# Recognizing an archaeal acyl dehydratase with a nanobody

A phenylalanine follows a proline in one loop of the target, placing two nonpolar rings side by side in a protein rich in acidic residues. The target is an acyl dehydratase from the Natrialbaceae, possibly a single domain of it, and the binder is a nanobody.

Target sequence: MADATDRIRFADLEIGHEVVTHSRTITEADVREFAGVSGDFNPLHLSESYTADLPFGEPIAHGALLFAVTTGLLWQYRHERPETVAFYGVDSLRFTEPVTMGTTVHAESELIEKEPRDHPVGDGVARYETRLVTDGGTVAISCELLTLVR

Starting nanobody: QVQLVESGGGLVQAGGSLRLSCAASGSFDSGSPSGWYRQAPGKERELVAAIGSDGKTRYADSVKGRFTISRDNAKNTVYLQMNSLKPEDTAVYYCNFWIFGGGGVSYDFDDYWGKGTPVTVSS

Predicted structure:
């Protein structure tokens, strides 16, 4: 797992620092499991026959699943990690392109702002411009992630 | 707000051709998934032709080889070239665009429909 002694403290975070994660393929299994966990069984995500009559012609992943995948990819990134205490929030979340099963994605982020906070367990809030990007170069998710950092 | 304007319909004799156009107001990031549907009196609306974000096309079996969908992203316009028209092609034709980036989490993508353009094919 991560070595806590190598983590970057809030004061040492550098505006403009960029992350590009490893990639991961979105599978039918991911979508079926997310439907089960979330309760979102919309045929847009699960039915070949329902989606065959729509312009994109096949099922697409839940936007919320893609957001969860984005955060997971960023968490797994092991280099120059901030000492993150908690996921603090998200601003400006957009689902900008549909993602079909078999699509490979990776996450990209850039620290764009840090704001000191007088918090019992953290020193400030870091704001990351964040994207989920397909192998074809299409942005499927964009948002600003907020983390509490020590 | 997006509005769709269809044109190119009308009366044509069997064997003839028409070209439908559907222009969308506004700008979109990449090519939006779009399609043409038709509804004859007393029948359900059916997909006629579709073009995906990647540019791949799909057609109803009844129109394959006779109809061609195309898109001009610079003009935000989708076209349906209808050749070798038959009386059974008589219907109101509707265009449909699916526009992403509206912030939705569910299948409630911002999809937009034209008001319809009538096509009548006489024998």
């Amino acid at each position: 797992m991560a070595d806590a002694t190598d983590r970057i403290r809030f004061a040492d975070l550098e505006i403009g620092h960029e992350v590009v994660t490893h990639s991961r393929t979105i599978t039918e299994a991911d979508v079926r499991e997310f439907a089960g966990v979330s309760g979102d069984f919309n045929p847009l995500h699960l039915s070949e026959s329902y989606t065959a009559d729509l312009p994109f012609g096949e099922p697409i992943a839940h936007g919320a699943l893609l957001f969860a995948v984005t955060t997971g990819l960023l968490w797994q990134y092991r280099h120059e990690r901030p000492e993150t205490v908690a996921f603090y929030g998200v601003d400006s979340l957009r689902f900008t392109e549909p993602v079909t099963m078999g699509t490979t994605v990776h996450a990209e982020s850039e620290l764009i702002e840090k704001e000191p906070r007088d918090h019992p367990v953290g020193d400030g809030v870091a704001r990351y411009e964040t994207r989920l990007v397909t192998d074809g170069g299409t942005v499927a998710i964009s948002c600003e992630l907020l983390t509490l950092v020590r | 707000q997006v509005q769709l304007v269809e044109s190119g319909g009308g009366l044509v004799q069997a064997g003839g051709s028409l070209r439908l156009s559907c222009a969308a107001s506004g700008s979109f990031d990449s090519g939006s998934p779009s399609g043409w549907y038709r509804q004859a009196p007393g029948k359900e609306r059916e997909l006629v032709a579709a073009i995906g974000s990647d540019g791949k096309t799909r057609y109803a079996d009844s129109v394959k080889g006779r109809f061609t969908i195309s898109r001009d992203n610079a003009k935000n316009t989708v076209y349906l070239q209808m050749n070798s028209l038959k009386p059974e092609d008589t219907a109101v034709y509707y265009c449909n665009f699916w526009i992403f980036g509206g912030g939705g989490v569910s299948y409630d993508f911002d999809d937009y429909w034209g008001k319809g353009t009538p096509v009548t094919v006489s024998s």

Every structure and outcome here is a prediction, with no affinity measurement behind it. Residues are numbered sequentially along each chain, not by an antibody convention. All edits are to the nanobody. The starting design, which cannot be placed on the target with confidence, is the first running best.

## 1. Positions 58, 101 and 105

The first candidate changes arginine 58 to valine in CDR2, with glycine 101 to serine and valine 105 to methionine in CDR3. Predicted binding is reduced. The edits remove a positive charge and add bulk to a glycine-rich loop, but neither design docks reliably, so contacts cannot explain the difference.

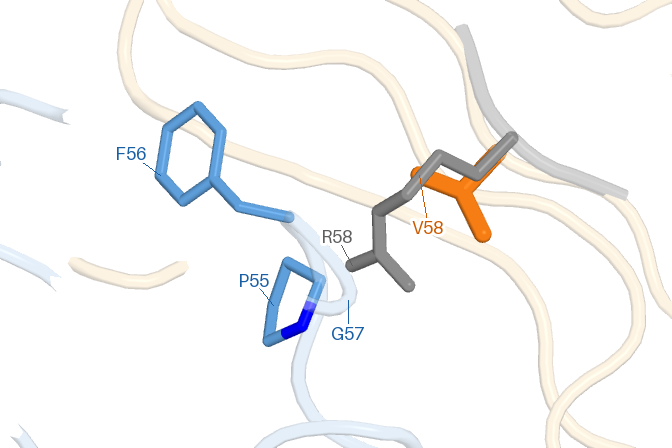
Arginine 58 to valine beside target Pro55, Phe56 and Gly57, with old side chains gray, new ones orange and target residues blue. Here and below, any dashes link polar atoms that lie close in one sampled model; the text counts only contacts that most of the models share.

## 2. Positions 34, 98 and 102

Serine 34 to valine in CDR1 joins tryptophan 98 to glutamate and glycine 102 to aspartate in CDR3. The calculation disfavors the set. Added carboxylates may suit an acidic target poorly, though there is no dependable model of the complex to confirm this.

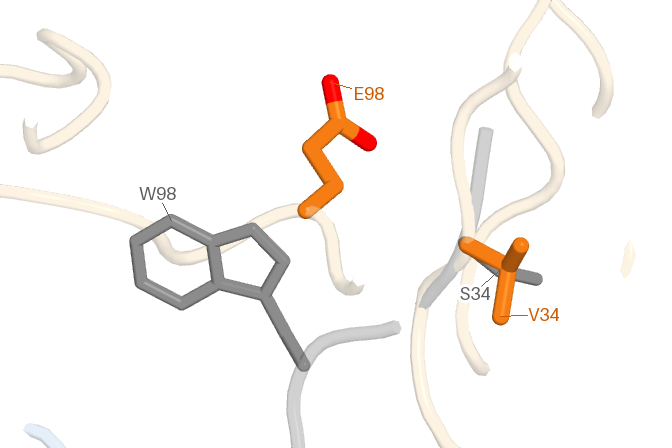
Tryptophan 98 to glutamate and serine 34 to valine, with no target residue near enough to draw.

## 3. Positions 34, 101 and 104

Serine 34 to valine now accompanies glycine 101 to proline and glycine 104 to serine. Computed binding goes down. Replacing two glycines should restrict CDR3, yet the nanobody still has no settled position, and the cause of the drop is unclear.

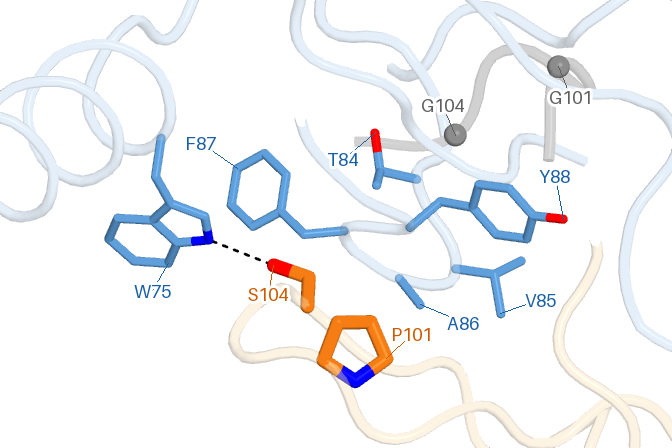
Glycine 101 to proline and glycine 104 to serine, with target Trp75, Phe87 and Tyr88.

## 4. Positions 33, 100 and 107

This candidate makes proline 33 to leucine in CDR1, plus phenylalanine 100 to tyrosine and tyrosine 107 to leucine in CDR3. It is predicted to bind more weakly. Reshaping these largely nonpolar side chains yields no trustworthy interface to interpret.

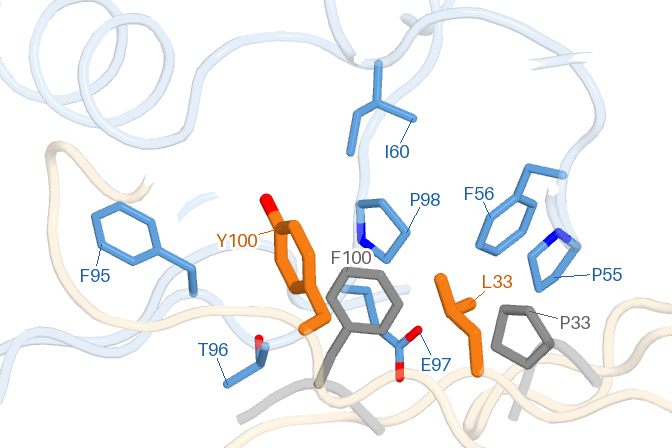
Phenylalanine 100 to tyrosine and proline 33 to leucine, with target Pro55, Phe56, Phe95 and Pro98.

## 5. Positions 30, 35 and 96

The edits are serine 30 to lysine and glycine 35 to asparagine in CDR1, and asparagine 96 to tyrosine at the base of CDR3. Together they are predicted to be harmful. All three add bulk, but the binding geometry remains uncertain. The starting design stays the running best.

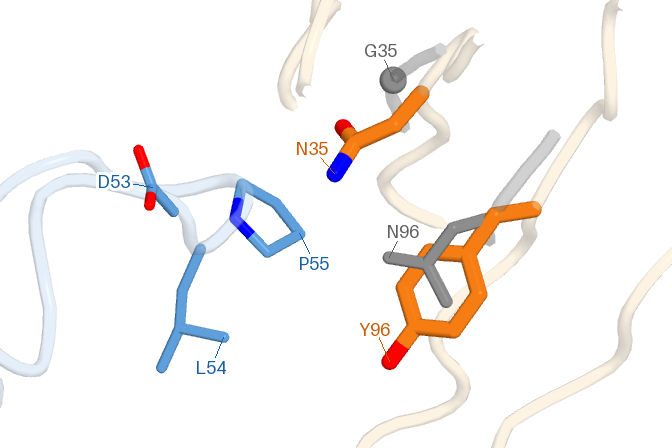
Glycine 35 to asparagine and asparagine 96 to tyrosine, with target Asp53, Leu54 and Pro55.

## 6. Positions 53, 100 and 109

Serine 53 to proline in CDR2 comes with phenylalanine 100 to arginine and phenylalanine 109 to tyrosine in CDR3. Predicted binding is greatly improved, and this candidate becomes the running best.

A defined interface appears where there was none. The nanobody's Pro53 rests against target Pro98, and its Arg100 lies against target Phe95. Its Tyr109 nestles among target Leu44, Phe56, Ile60 and Pro98, a nonpolar cluster well suited to an aromatic ring. Proline offers a compact, rigid surface, while arginine can pack with its long stem and leave its charge exposed. All three make contact, and none can be credited alone.

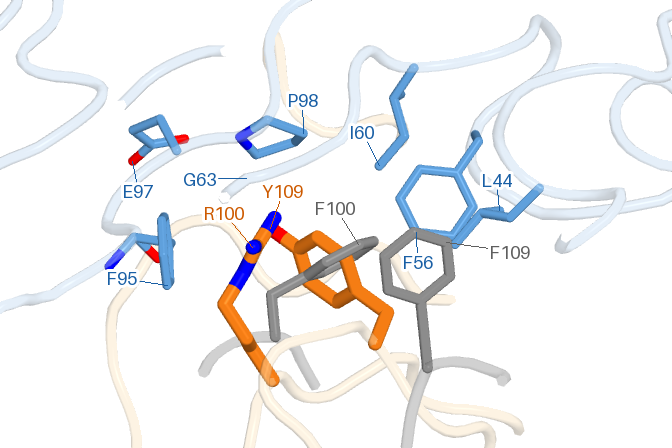
Phenylalanine 100 to arginine and phenylalanine 109 to tyrosine, with target Leu44, Phe56, Ile60, Phe95 and Pro98.

## 7. Positions 33, 100 and 109

Proline 33 to glutamine, arginine 100 to lysine and tyrosine 109 to arginine are tried together. Computed binding goes down sharply, and the defined interface is lost. In the running best, Pro33 packs against target Pro55 and Phe56, while Tyr109 occupies the nonpolar cluster. Polar and charged replacements probably fit those surfaces badly. Lysine keeps the charge at position 100, but its effect cannot be separated.

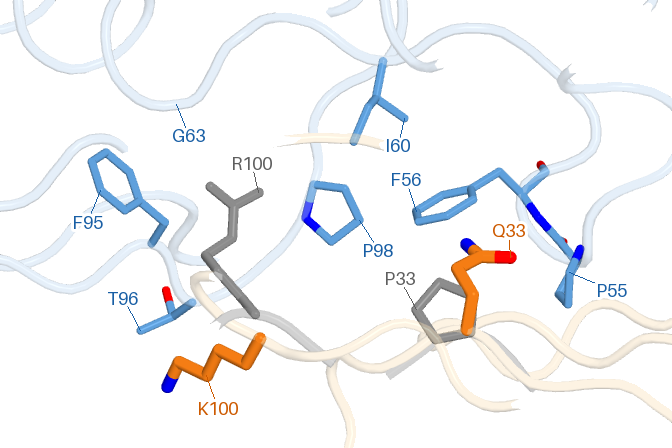
Proline 33 to glutamine and arginine 100 to lysine, with target Pro55, Phe56, Phe95 and Pro98.

## 8. Positions 34, 100 and 108

The next candidate combines serine 34 to isoleucine, arginine 100 to phenylalanine and aspartate 108 to isoleucine. It is strongly disfavored by the calculation and no longer docks reliably. Ser34 only grazes target Pro55, and Arg100 meets target Phe95. Asp108, in CDR3, hydrogen-bonds to target His45 despite the nearby like charge of target Asp40. Isoleucine would remove that repulsion but also the bond, which may be a poor trade.

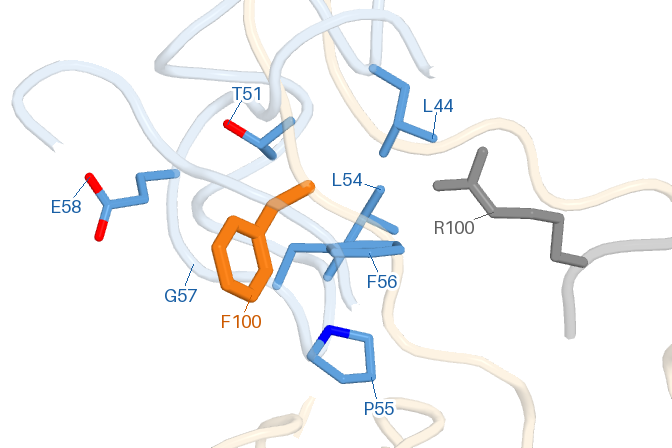
Arginine 100 to phenylalanine, with target Leu44, Leu54, Pro55 and Phe56.

## 9. Positions 33, 52 and 100

Three aromatic rings enter through proline 33 to tryptophan, glycine 52 to tyrosine in CDR2 and arginine 100 to tyrosine. The candidate is predicted to bind much more weakly, with no dependable placement. Pro33 already meets target Pro55 and Phe56, and Gly52 brushes the same proline, so large rings may crowd this spot. The arginine against target Phe95 is also gone.

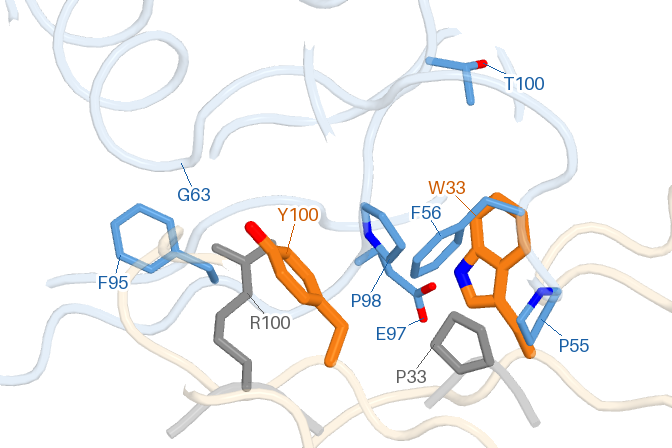
Proline 33 to tryptophan and arginine 100 to tyrosine, with target Pro55, Phe56, Phe95 and Pro98.

## 10. Positions 30, 98 and 100

Serine 30 to glycine is combined with tryptophan 98 to glutamate and arginine 100 to leucine. Predicted binding is greatly reduced, and the model loses its defined fit. Ser30 has only a glancing contact with target Glu97, whereas Trp98 covers target Leu54, Pro55 and Phe56. Putting a carboxylate in place of that broad ring is a likely cost, though losing Arg100 from target Phe95 may contribute.

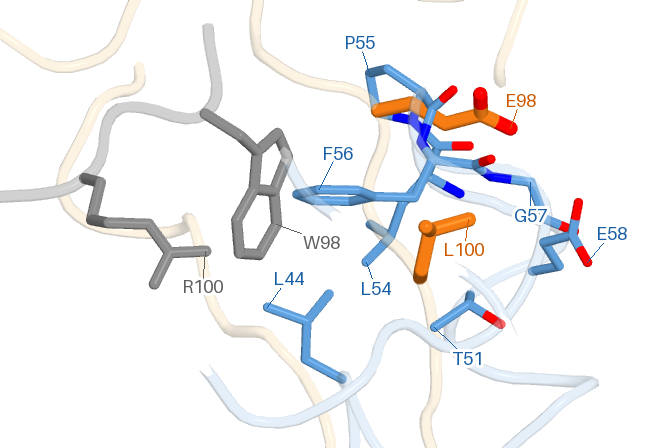
Tryptophan 98 to glutamate and arginine 100 to leucine, with target Leu54, Pro55 and Phe56.

## 11. Positions 30, 96 and 108

Here the edits are serine 30 to threonine, asparagine 96 to tryptophan and aspartate 108 to valine. The set is predicted to be very harmful, leaving the nanobody's position uncertain. Ser30 and Asn96 lightly touch target Glu97 and Pro55, respectively, and a tryptophan may not fit beside that proline. Valine cannot replace the hydrogen bond from Asp108 to target His45.

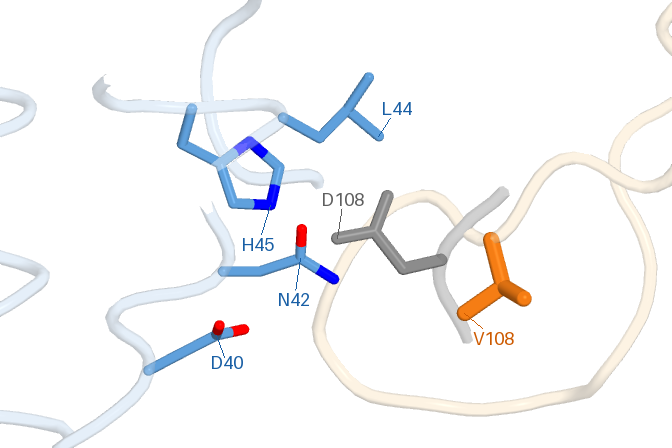
Aspartate 108 to valine, with target Asp40, Asn42, Leu44 and His45.

## 12. Positions 35, 58 and 108

Glycine 35 to isoleucine, arginine 58 to glutamine and aspartate 108 to serine make up this candidate. Computed binding goes down steeply, and no reliable complex remains. Arg58 hydrogen-bonds to the backbone of target Ala52, Leu54 and Pro55, a span that the shorter glutamine is unlikely to match. Isoleucine adds bulk where Gly35 skims target Pro55, and serine may fall short of target His45.

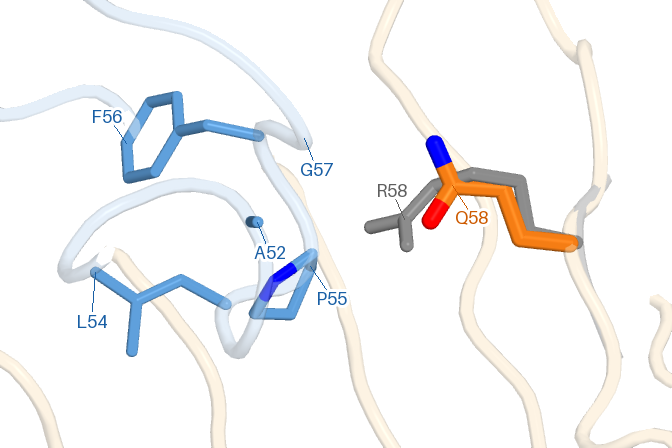
Arginine 58 to glutamine, with target Ala52, Leu54, Pro55 and Phe56.

## 13. Positions 30, 101 and 110

Serine 30 to glycine is paired with two CDR3 edits, glycine 101 to proline and aspartate 110 to glutamate. The candidate is predicted to bind far more tightly and becomes the running best, retaining the edits of candidate 6.

The edited residues themselves touch little. Position 30 shifts its faint contact from target Glu97 to Thr96, and positions 101 and 110 have no lasting contact before or after. The gains lie elsewhere: the nanobody's Gly31 forms a backbone-to-backbone hydrogen bond with target Thr96, its Pro53 reaches target Thr100, and its Asp54 hydrogen-bonds to target Thr138.

Glycine may let CDR1 settle while proline steadies CDR3. Both edits also appear in disfavored candidates, however, so any benefit seems to depend on their context.

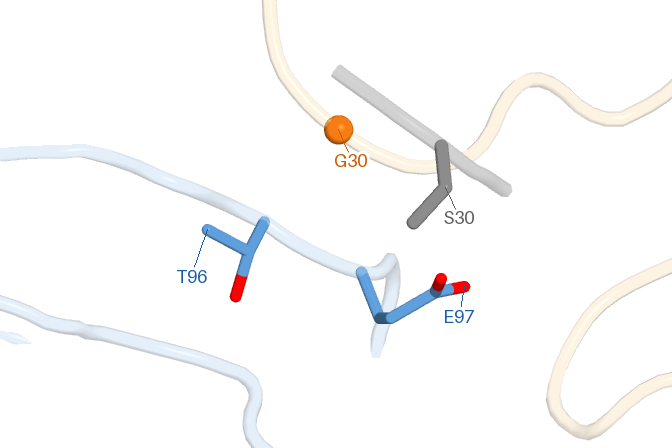
Serine 30 to glycine, with target Thr96 and Glu97.

## 14. Positions 31, 98 and 108

This candidate carries glycine 31 to arginine in CDR1, tryptophan 98 to phenylalanine and aspartate 108 to serine. The calculation strongly disfavors it.

The nanobody still docks, and Phe98 meets the same target residues as the tryptophan: Leu54, Pro55 and Phe56. Arg31 packs against target Glu97 and makes a backbone hydrogen bond with it, replacing the bond to Thr96. Ser108 loses the aspartate's bonds to target Asn42 and His45.

CDR2 also suffers. Pro53 leaves target Thr100, Arg58 loses its bond to target Pro55, and Asp54 exchanges its bond to target Thr138 for an unfavorable approach to Glu58. New bonds from Arg100 and Gly104 to the backbone of target Phe95 apparently do not compensate.

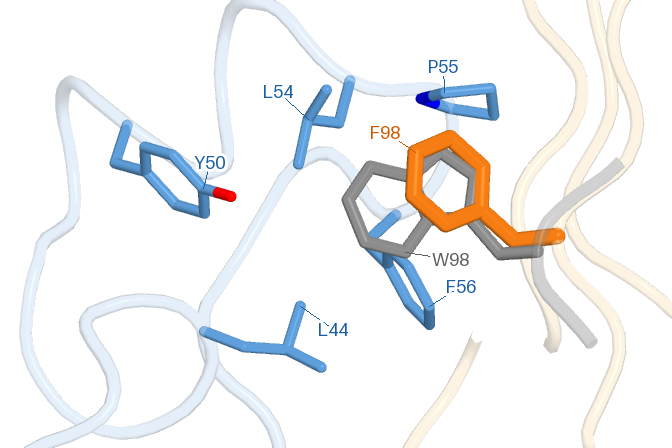
Tryptophan 98 to phenylalanine, with target Leu44, Leu54, Pro55 and Phe56.

## 15. Positions 33, 96 and 109

Proline 33 to serine, asparagine 96 to serine and tyrosine 109 to phenylalanine are made together. Predicted binding is greatly reduced, and the placement becomes unreliable. Serine offers little to replace the packing of Pro33 against target Pro55, Phe56 and Pro98, while Asn96 has only a marginal contact with target Pro55 to lose. Phenylalanine could still fill the nonpolar cluster, so these edits do not establish whether the hydroxyl of Tyr109 matters.

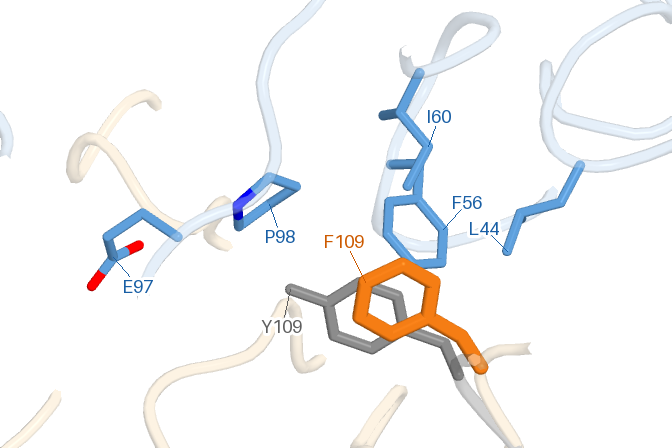
Tyrosine 109 to phenylalanine, with target Leu44, Phe56, Ile60 and Pro98.

## What the target asks of a binder

Candidate 13 is the best design overall, predicted to bind far more tightly than the start through an interface modelled with moderate confidence. It carries Gly30, Pro53, Arg100, Pro101, Tyr109 and Glu110.

Final nanobody: QVQLVESGGGLVQAGGSLRLSCAASGSFDGGSPSGWYRQAPGKERELVAAIGPDGKTRYADSVKGRFTISRDNAKNTVYLQMNSLKPEDTAVYYCNFWIRPGGGVSYDYEDYWGKGTPVTVSS

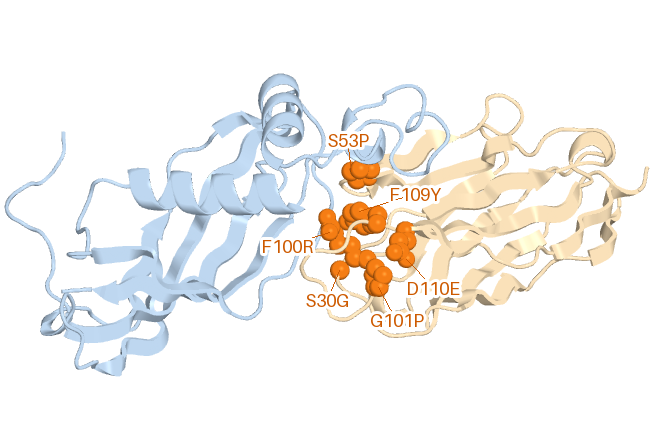
The final complex, with the target pale blue, the nanobody pale orange and side chains that differ from the start as orange spheres.

The predictions favor rings against the target's nonpolar patch around Pro55, Phe56 and Pro98. The nanobody supplies compact prolines at 33 and 53, a tryptophan at 98 and a tyrosine at 109 that also reaches target Leu44 and Ile60. Its small Ala50 fits against target Pro55, and its Arg100 lies on target Phe95.

Around this core, the favored design has polar groups with specific partners. Nanobody Arg58 and framework Tyr37 bond to the target backbone from Ala52 to Pro55, and Gly31 pairs with the backbone of target Thr96. Among the nanobody's aspartates, Asp29 forms a salt bridge with target Arg94, Asp54 bonds to target Thr138, and Asp108 bonds to target Asn42 and His45.

Because the edits come in threes, the cautions are inferences. The predictions argue against polar or charged replacements at nanobody positions 33, 98 and 109, added bulk at 31, 35, 52 and 96, and giving up Arg58, Arg100 or Asp108, even though that aspartate sits near a like charge.